Interviewer: The starting design is a nanobody against an RGS domain-containing protein from Boreoeutheria, with both chains numbered sequentially.

Target: MFNRAVSRLSRKRPPSDTHDSDGSSGSSRQSVKNTAKWAASLENLLEDPEGVKRFREFLKKEFSEENVLFWLACEDFKKTQDKKQMQEKAKEIYATFLSSKASSQVNVEGQSQLNEKILEEPHPLMFQKLQDQIFNLMKYDSYTRFLKSDLFLKHKRTEEEEEDLPDTQTAAKRASRSGHGGSRL

Starting nanobody: DVQLVESGGGLVNPGGSLRLSCAASGRTFSKSNMGWFRQAPGKEREFVVAISPRGDTNDAVSLEGRFTISRDNAKNTVYLQINSLRPEDTAVYYCASFTRLTQSGDSFEYRVDYWGQGTLVTVSS

This is the structural model for those sequences.
């Protein structure tokens, strides 16, 4: 009883070049859907300043913003070239996030291996193992909830609505007749 | 090891305001998330508002911002300011400390470490 074959379901458009792109160049239109990139990986989210801003807002509501602040401080630390600044940043990162008296302590293992000697002679990867722990903590916990949050989903809807903005391309296609109903104000 | 003692409850007229206090004993207050929960007669205990050690706050959306939490780490005390009181705010109010707060839609998941014994707020009708 099974059947048959008849499912003619949704028919896809033929693969012809359905115009896909007569103004193809005009777009160079790379996808500017930042939320799609953010949903693809936490790495992508953290590379985009707007993504970081939104993720920080979410983390504040869960009382865990220190995780991303620590991660960002470690990224900045690794890019620091001046040895005096590197020493100052290492001490600040330790005091802010890692010491037992830290105001924004993160939950990591192995911070006791950071002693006074390494804080006086830091190297760019001294926090790397701790930074990786926090990255994975976010990746498998708060990041997954962020992607389901109203904050994220509302931004995604806003991006989708901006693709329908009236613009000169729409006006140019009105050469025949326009369904764009704007009045001019 | 940690004790939480609420005070400031009582009878109040609708539209009034009330300030509750929660004194904590123990060494972990300055590193703890603190919050207020309430339980009206016949209902389950519900989340009202919380504050992190850094001072970030989160409150239940349905309470329309009428509930404000603050903390004084030097005094190991957390406060709840309740404004524009309504009869439906009548409840026992509990102070709590907890290690985790997560959001899922309209819900909050929390893991309470310690509860206070509660203080009764009655809003007359």
């Amino acid at each position: 009883m099974f059947n048959r074959a008849v499912s003619r379901l949704s028919r896809k458009r033929p693969p012809s070049d359905t115009h896909d792109s007569d103004g193809s160049s005009g777009s160079s239109r790379q996808s500017v859907k930042n939320t799609a990139k953010w949903a693809a990986s936490l790495e992508n989210l953290l590379e985009d300043p707007e993504g970081v801003k939104r993720f920080r807002e979410f983390l504040k509501k869960e009382f865990s913003e220190e995780n991303v602040l620590f991660w960002l401080a470690c990224e900045d630390f690794k890019k620091t070239q001046d040895k005096k600044q590197m020493q100052e940043k290492a001490k600040e990162i330790y005091a802010t996030f890692l010491s037992s008296k830290a105001s924004s302590q993160v939950n990591v293992e192995g911070q006791s291996q950071l002693n006074e000697k390494i804080l006086e002679e830091p190297h760019p990867l001294m926090f790397q193992k701790l930074q990786d722990q926090i990255f994975n903590l976010m990746k498998y916990d708060s990041y997954t909830r962020f992607l389901k949050s109203d904050l994220f989903l509302k931004h995604k809807r806003t991006e989708e609505e901006e693709e329908d903005l009236p613009d000169t391309q729409t006006a140019a296609k009105r050469a025949s007749r326009s369904g764009h109903g704007g009045s001019r104000l | 090891d940690v004790q939480l003692v609420e005070s400031g409850g009582g009878l109040v007229n609708p539209g009034g305001s009330l300030r509750l206090s929660c004194a904590a004993s123990g060494r972990t207050f300055s590193k703890s998330n603190m919050g207020w929960f309430r339980q009206a007669p016949g209902k389950e205990r519900e989340f009202v508002v919380a504050i992190s050690p850094r001072g970030d706050t989160n409150d239940a959306v349905s309470l329309e911002g009428r509930f404000t939490i603050s903390r004084d780490n030097a005094k190991n005390t957390v406060y709840l300011q309740i404004n524009s009181l309504r009869p439906e705010d009548t409840a026992v109010y509990y102070c709590a400390s907890f290690t985790r707060l997560t959001q899922s839609g309209d819900s909050f998941e929390y893991r309470v470490d310690y509860w206070g014994q509660g203080t009764l707020v009655t809003v007359s009708s």

How does it sit?

Designer: All structures and binding effects here are computed predictions, not laboratory measurements. The nanobody surrounds target Phe63 with Asn33 from CDR1, Ala50, Ser52, Asp56 and Asn58 from CDR2, and Phe98 and Leu101 from CDR3. Further out, its Arg54 and Arg100 form salt bridges with target Glu65 and Asp141, respectively.

Interviewer: What does R54L do in CDR2?

Designer: Predicted binding is greatly reduced. Arg54 pairs with target Glu65 and hydrogen-bonds to target Ser104. Leucine can do neither, which may explain why no reliable pose emerges.

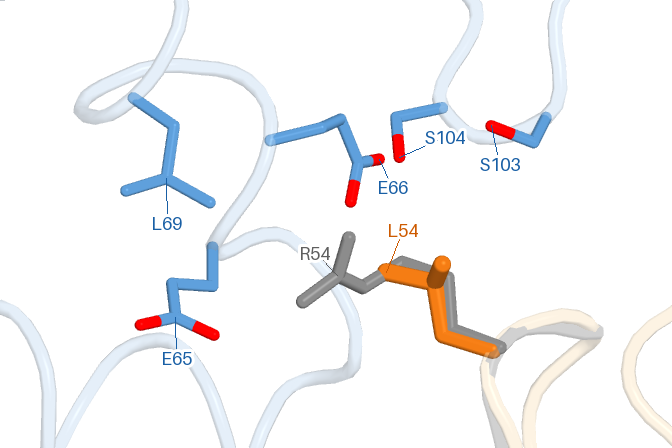
R54L near target Glu65, Glu66 and Ser104, with the old side chain gray, the new one orange and target residues blue. Only one of the repeated predictions is pictured each time, with dashes for its possible hydrogen bonds; a bond that most other predictions lack is treated as absent in the text.

Interviewer: And Q103I, in CDR3?

Designer: It sharply reduces predicted binding. Gln103 rests against target Glu62 and hydrogen-bonds to it through its own backbone. With isoleucine the placement is uncertain; perhaps branching near the backbone disturbs that geometry.

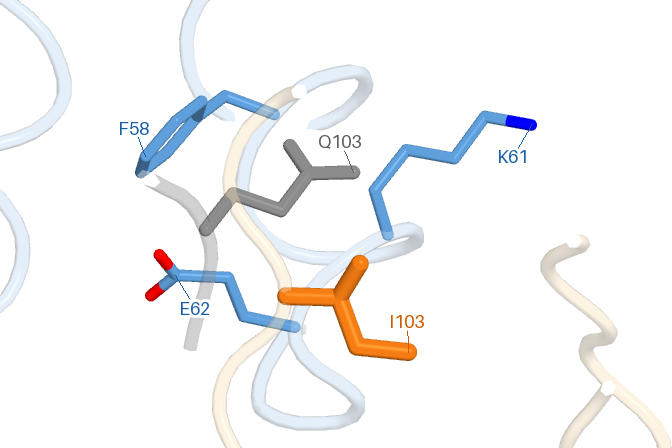
Q103I near target Phe58, Lys61 and Glu62.

Interviewer: What about Y110F, also in CDR3?

Designer: Predicted binding is improved, and this becomes the reference, the design that later replacements build on. Only a hydroxyl is removed, and neither ring touches the target consistently, so the contacts leave the gain unexplained.

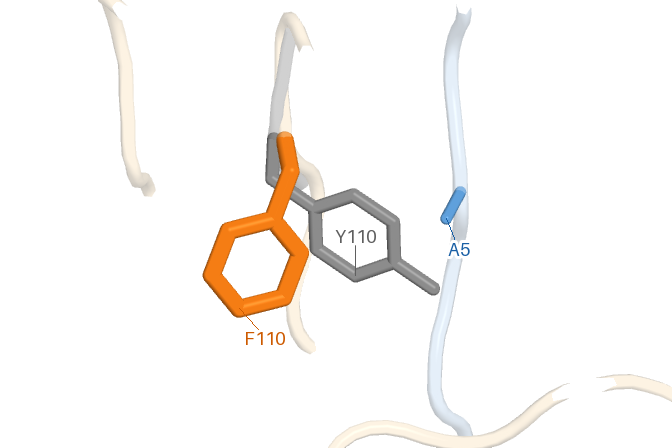
Y110F near target Ala5.

Interviewer: How does S52N fare in CDR2?

Designer: Predicted binding is reduced. Asparagine touches target Phe63 as serine does, but the pose moves and binder Asp56 loses contact with target Lys60. Space here is probably tight.

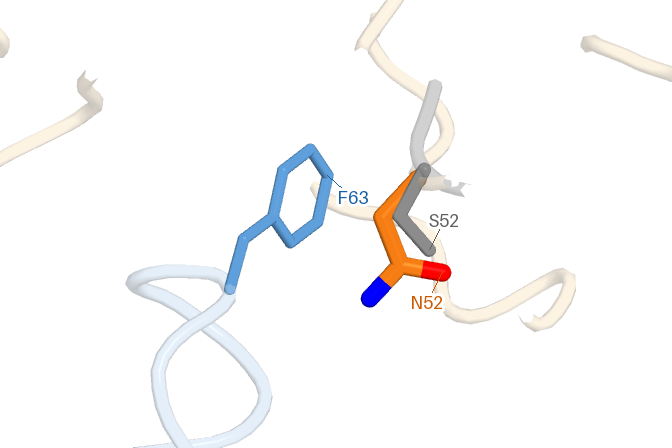
S52N beside target Phe63.

Interviewer: What happens with L101W in CDR3?

Designer: There is a large reduction in predicted binding. In the reference, Leu101 fits against target Glu62 and Phe63. Tryptophan yields no dependable pose, possibly because its double ring is too bulky.

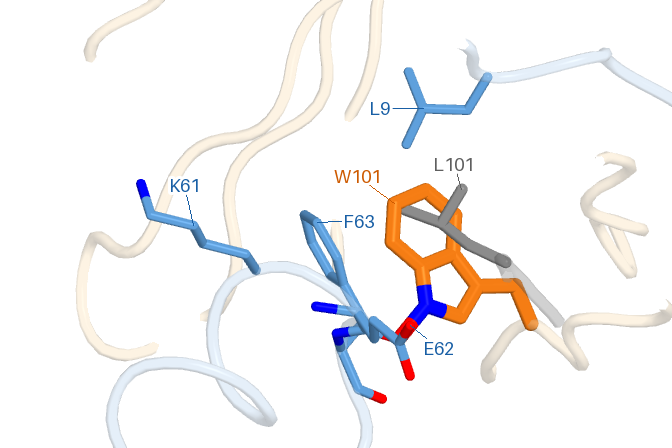
L101W near target Lys61, Glu62 and Phe63.

Interviewer: And I51Y+N58Y+T102D together?

Designer: Predicted binding is heavily reduced, with no clear docking. In the reference, Ile51 grazes target Phe63, Asn58 hydrogen-bonds to the backbone of target Lys61, and Thr102 lies against target Arg145. Losing the asparagine's amide could matter, but the replacements cannot be separated.

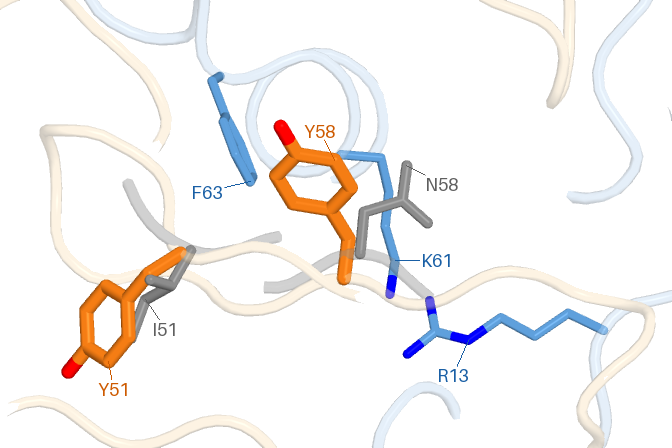
N58Y and I51Y near target Arg13, Lys61 and Phe63.

Interviewer: What comes of F98I in CDR3?

Designer: It leaves predicted binding much reduced. Phe98 meets target Phe63, whereas isoleucine keeps no stable contact and the nanobody shifts. The aromatic ring's reach and flat face seem important.

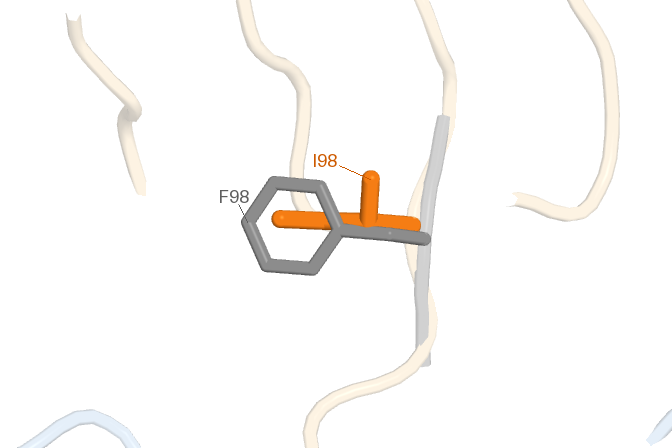
F98I, shown without target residues.

Interviewer: How about N33R+D106E+F110G?

Designer: Predicted binding is strongly reduced, and the pose is unresolved. Arginine may crowd target Phe63, which Asn33 touches. Glutamate keeps Asp106's negative charge, which sits near target Asp150, and glycine could loosen CDR3. Any of these might contribute.

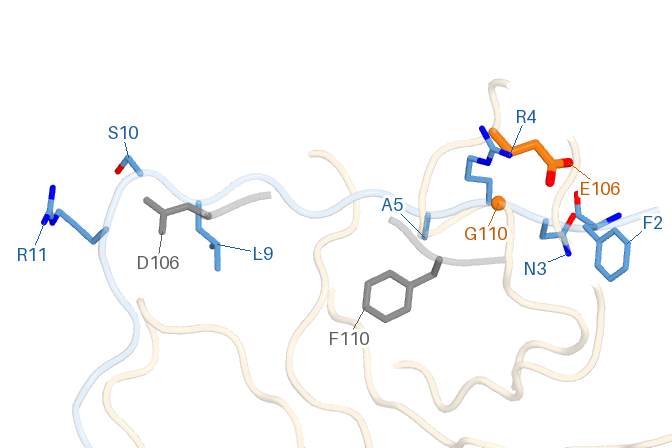
D106E and F110G near target Arg4, Ala5 and Arg11.

Interviewer: This round combines I51V+D56Q+T102K.

Designer: The combination greatly reduces predicted binding and gives no trustworthy pose. Glutamine removes a negative charge near target Glu65, but may upset Asp56's fit against target Lys60 and Phe63. Lysine could repel target Arg145, and valine trims a marginal contact. The cause is not isolated.

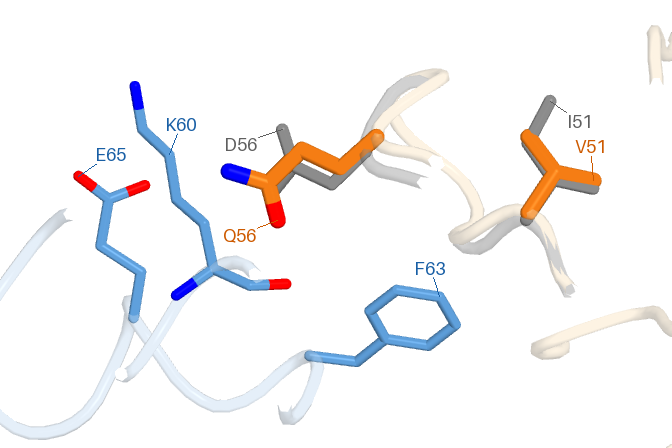
D56Q and I51V near target Lys60, Phe63 and Glu65.

Interviewer: What does D59Y+F108W+R111T bring?

Designer: A steep reduction in predicted binding. None of the original residues holds a lasting target contact. Trp108 now reaches target Lys61, and binder Arg54 regains its hydrogen bond to target Ser104, but the pose shifts and binder Asn58 stops packing against Lys61. New contacts need not mean a better fit.

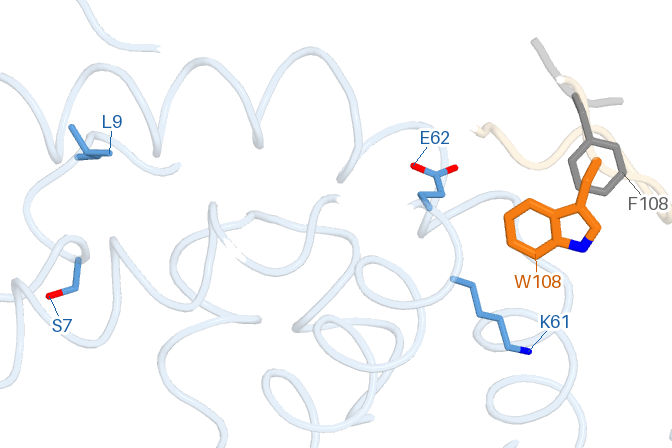
F108W near target Ser7, Leu9, Lys61 and Glu62.

Interviewer: And F98W+R100Y+R111Y, all in CDR3?

Designer: Predicted binding is far reduced, without a settled pose. Tyrosine cannot reproduce Arg100's salt bridge to target Asp141, though it removes a positive charge near target Arg145. Tryptophan also enlarges the ring facing target Phe63. Either could be costly, and the replacement at 111 cannot be excluded.

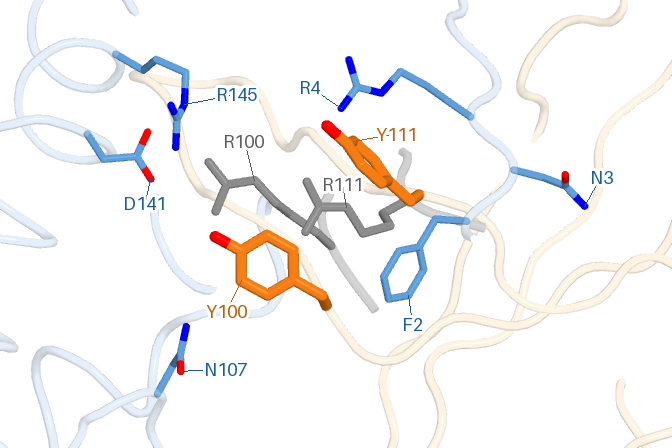
R100Y and R111Y near target Arg4, Asp141 and Arg145.

Interviewer: Where does K31L+I51Y+T57S lead?

Designer: To severely reduced predicted binding and uncertain docking. In the reference, Lys31 only brushes target Lys101, while Ile51 and Thr57 skim target Phe63. Such light contacts explain little; these residues may help shape CDR1 and CDR2.

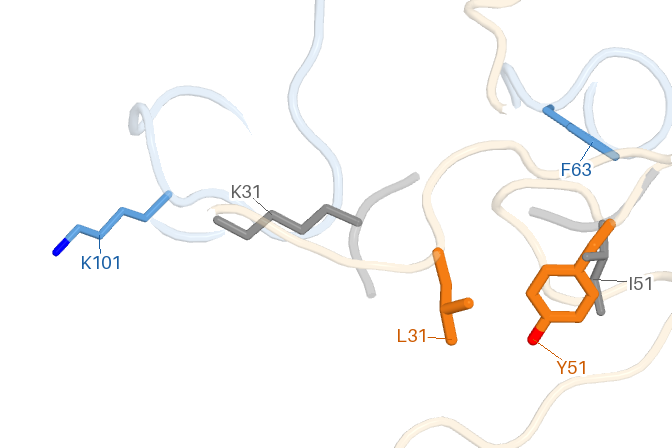
K31L and I51Y near target Phe63 and Lys101.

Interviewer: What about L101F?

Designer: Predicted binding is greatly reduced. Phenylalanine keeps leucine's contacts with target Glu62 and Phe63 and adds Lys61, but the nanobody moves and its Asn58 no longer packs against Lys61. Together with the tryptophan result, this suggests that aromatic rings fit poorly here.

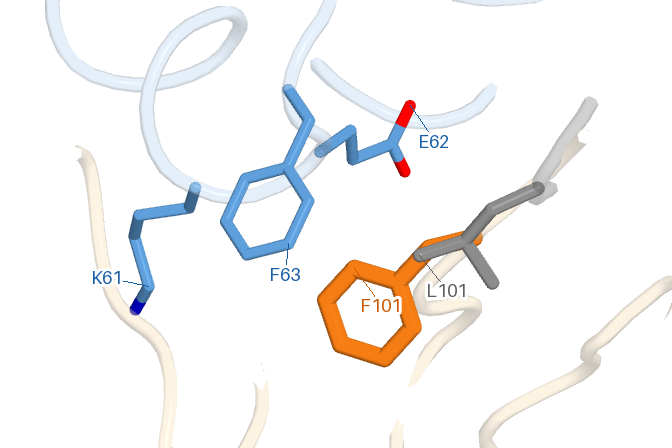
L101F beside target Lys61, Glu62 and Phe63.

Interviewer: How does R54K+S104T+V112I turn out?

Designer: Predicted binding is improved, making this the new reference. Arg54 pairs with target Glu66 in the previous reference, while Lys54 pairs with Glu65, preserving the attraction to this acidic patch. Thr104 grazes target Arg145 just as serine does. The larger Ile112 reaches target Asn3, where valine has no steady partner, and binder Glu109 gains a salt bridge with target Arg4. The gain belongs to the set as a whole.

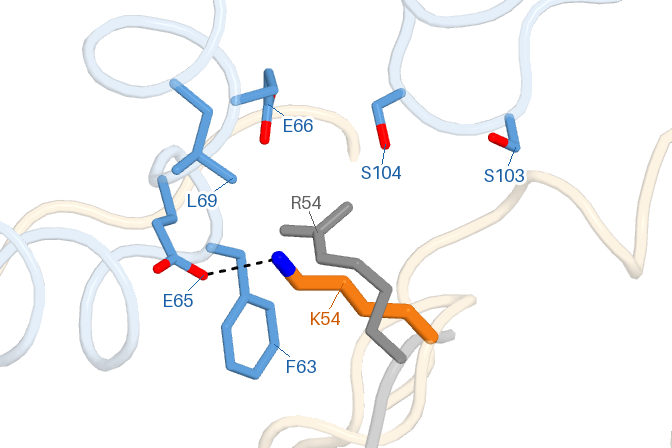
R54K near target Glu65, Glu66 and Leu69.

Interviewer: And I51M+S52L+T57S in CDR2?

Designer: Predicted binding is sharply reduced, and no convincing pose forms. All three original residues border target Phe63, with Ser52 making the firmest contact. Leucine may overcrowd that spot, as asparagine seems to, although it is not tested alone.

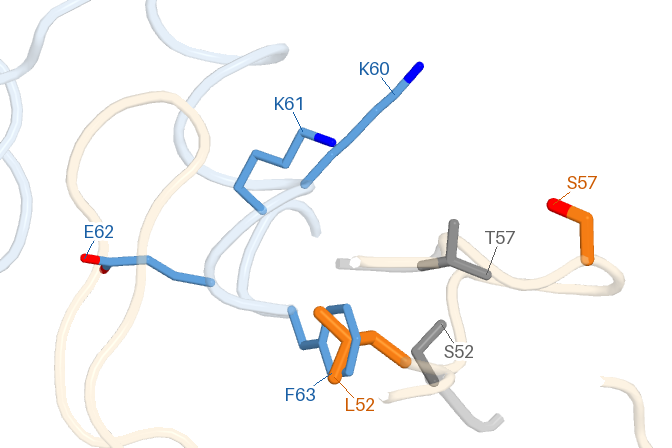
S52L and T57S near target Lys60, Lys61 and Phe63.

Interviewer: What follows from K31T+F98L+L101R?

Designer: A major reduction in predicted binding. Threonine loses Lys31's hydrogen bond to the backbone of target Ser100, and positions 98 and 101 both let go of target Phe63. In the shifted pose, binder Arg100 pairs with target Glu62, while binder Gln103 loses its bond there. The new pairing apparently cannot offset the lost packing.

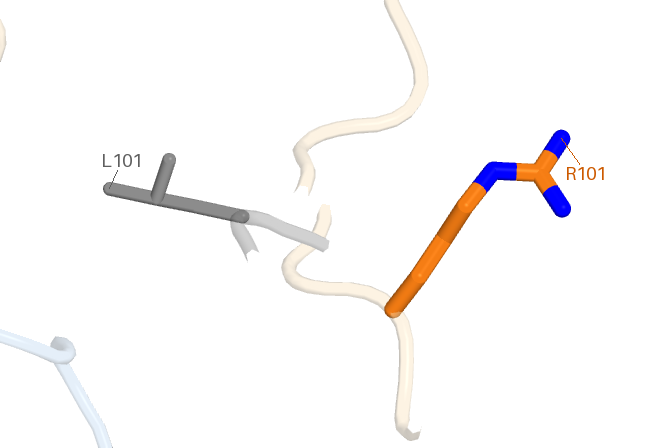
L101R, shown without target residues.

Interviewer: And A50M+F110D+R111Y?

Designer: Predicted binding is greatly reduced, with the placement in doubt. Methionine adds bulk where Ala50 meets target Phe63, and aspartate puts a charge where Phe110 lightly touches target Asn3 and Ala5. Arg111 has no regular target partner. No single replacement can be blamed.

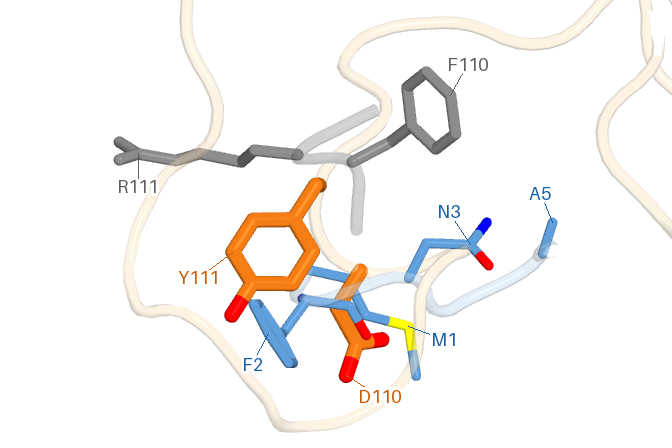
R111Y and F110D near target Phe2, Asn3 and Ala5.

Interviewer: Which design is best overall?

Designer: The one carrying R54K+S104T+Y110F+V112I. Its predicted binding is greatly improved over the start, and its modelled interface is confident.

Final nanobody: DVQLVESGGGLVNPGGSLRLSCAASGRTFSKSNMGWFRQAPGKEREFVVAISPKGDTNDAVSLEGRFTISRDNAKNTVYLQINSLRPEDTAVYYCASFTRLTQTGDSFEFRIDYWGQGTLVTVSS

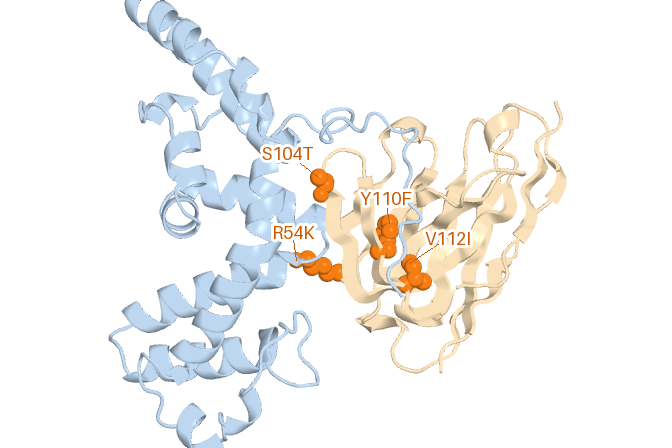
The final complex, with the target pale blue, the binder pale orange and side chains that differ from the start as orange spheres.

Interviewer: What does this target want from a binder?

Designer: The predictions favor a close fit around target Phe63: aromatic Phe98, aliphatic Leu101 and small Ser52, supported by Asn33, Ala50 and Asp56. They favor a positive side chain at binder position 54, facing the target's glutamates, and retaining Gln103 against target Glu62.

The best design also keeps Arg100 paired with target Asp141, and hydrogen bonds from Lys31 and Asn58 to the target backbone. It carries Phe110, and its Glu109 and Ile112 engage the target's N-terminal loop. Apart from Phe110, these features are not tested singly.

The predictions argue against extra bulk at binder positions 52 and 101, removing the ring at 98, or putting a hydrophobic residue at 54 or 103. A new contact is a poor trade if it disturbs the fit around target Phe63.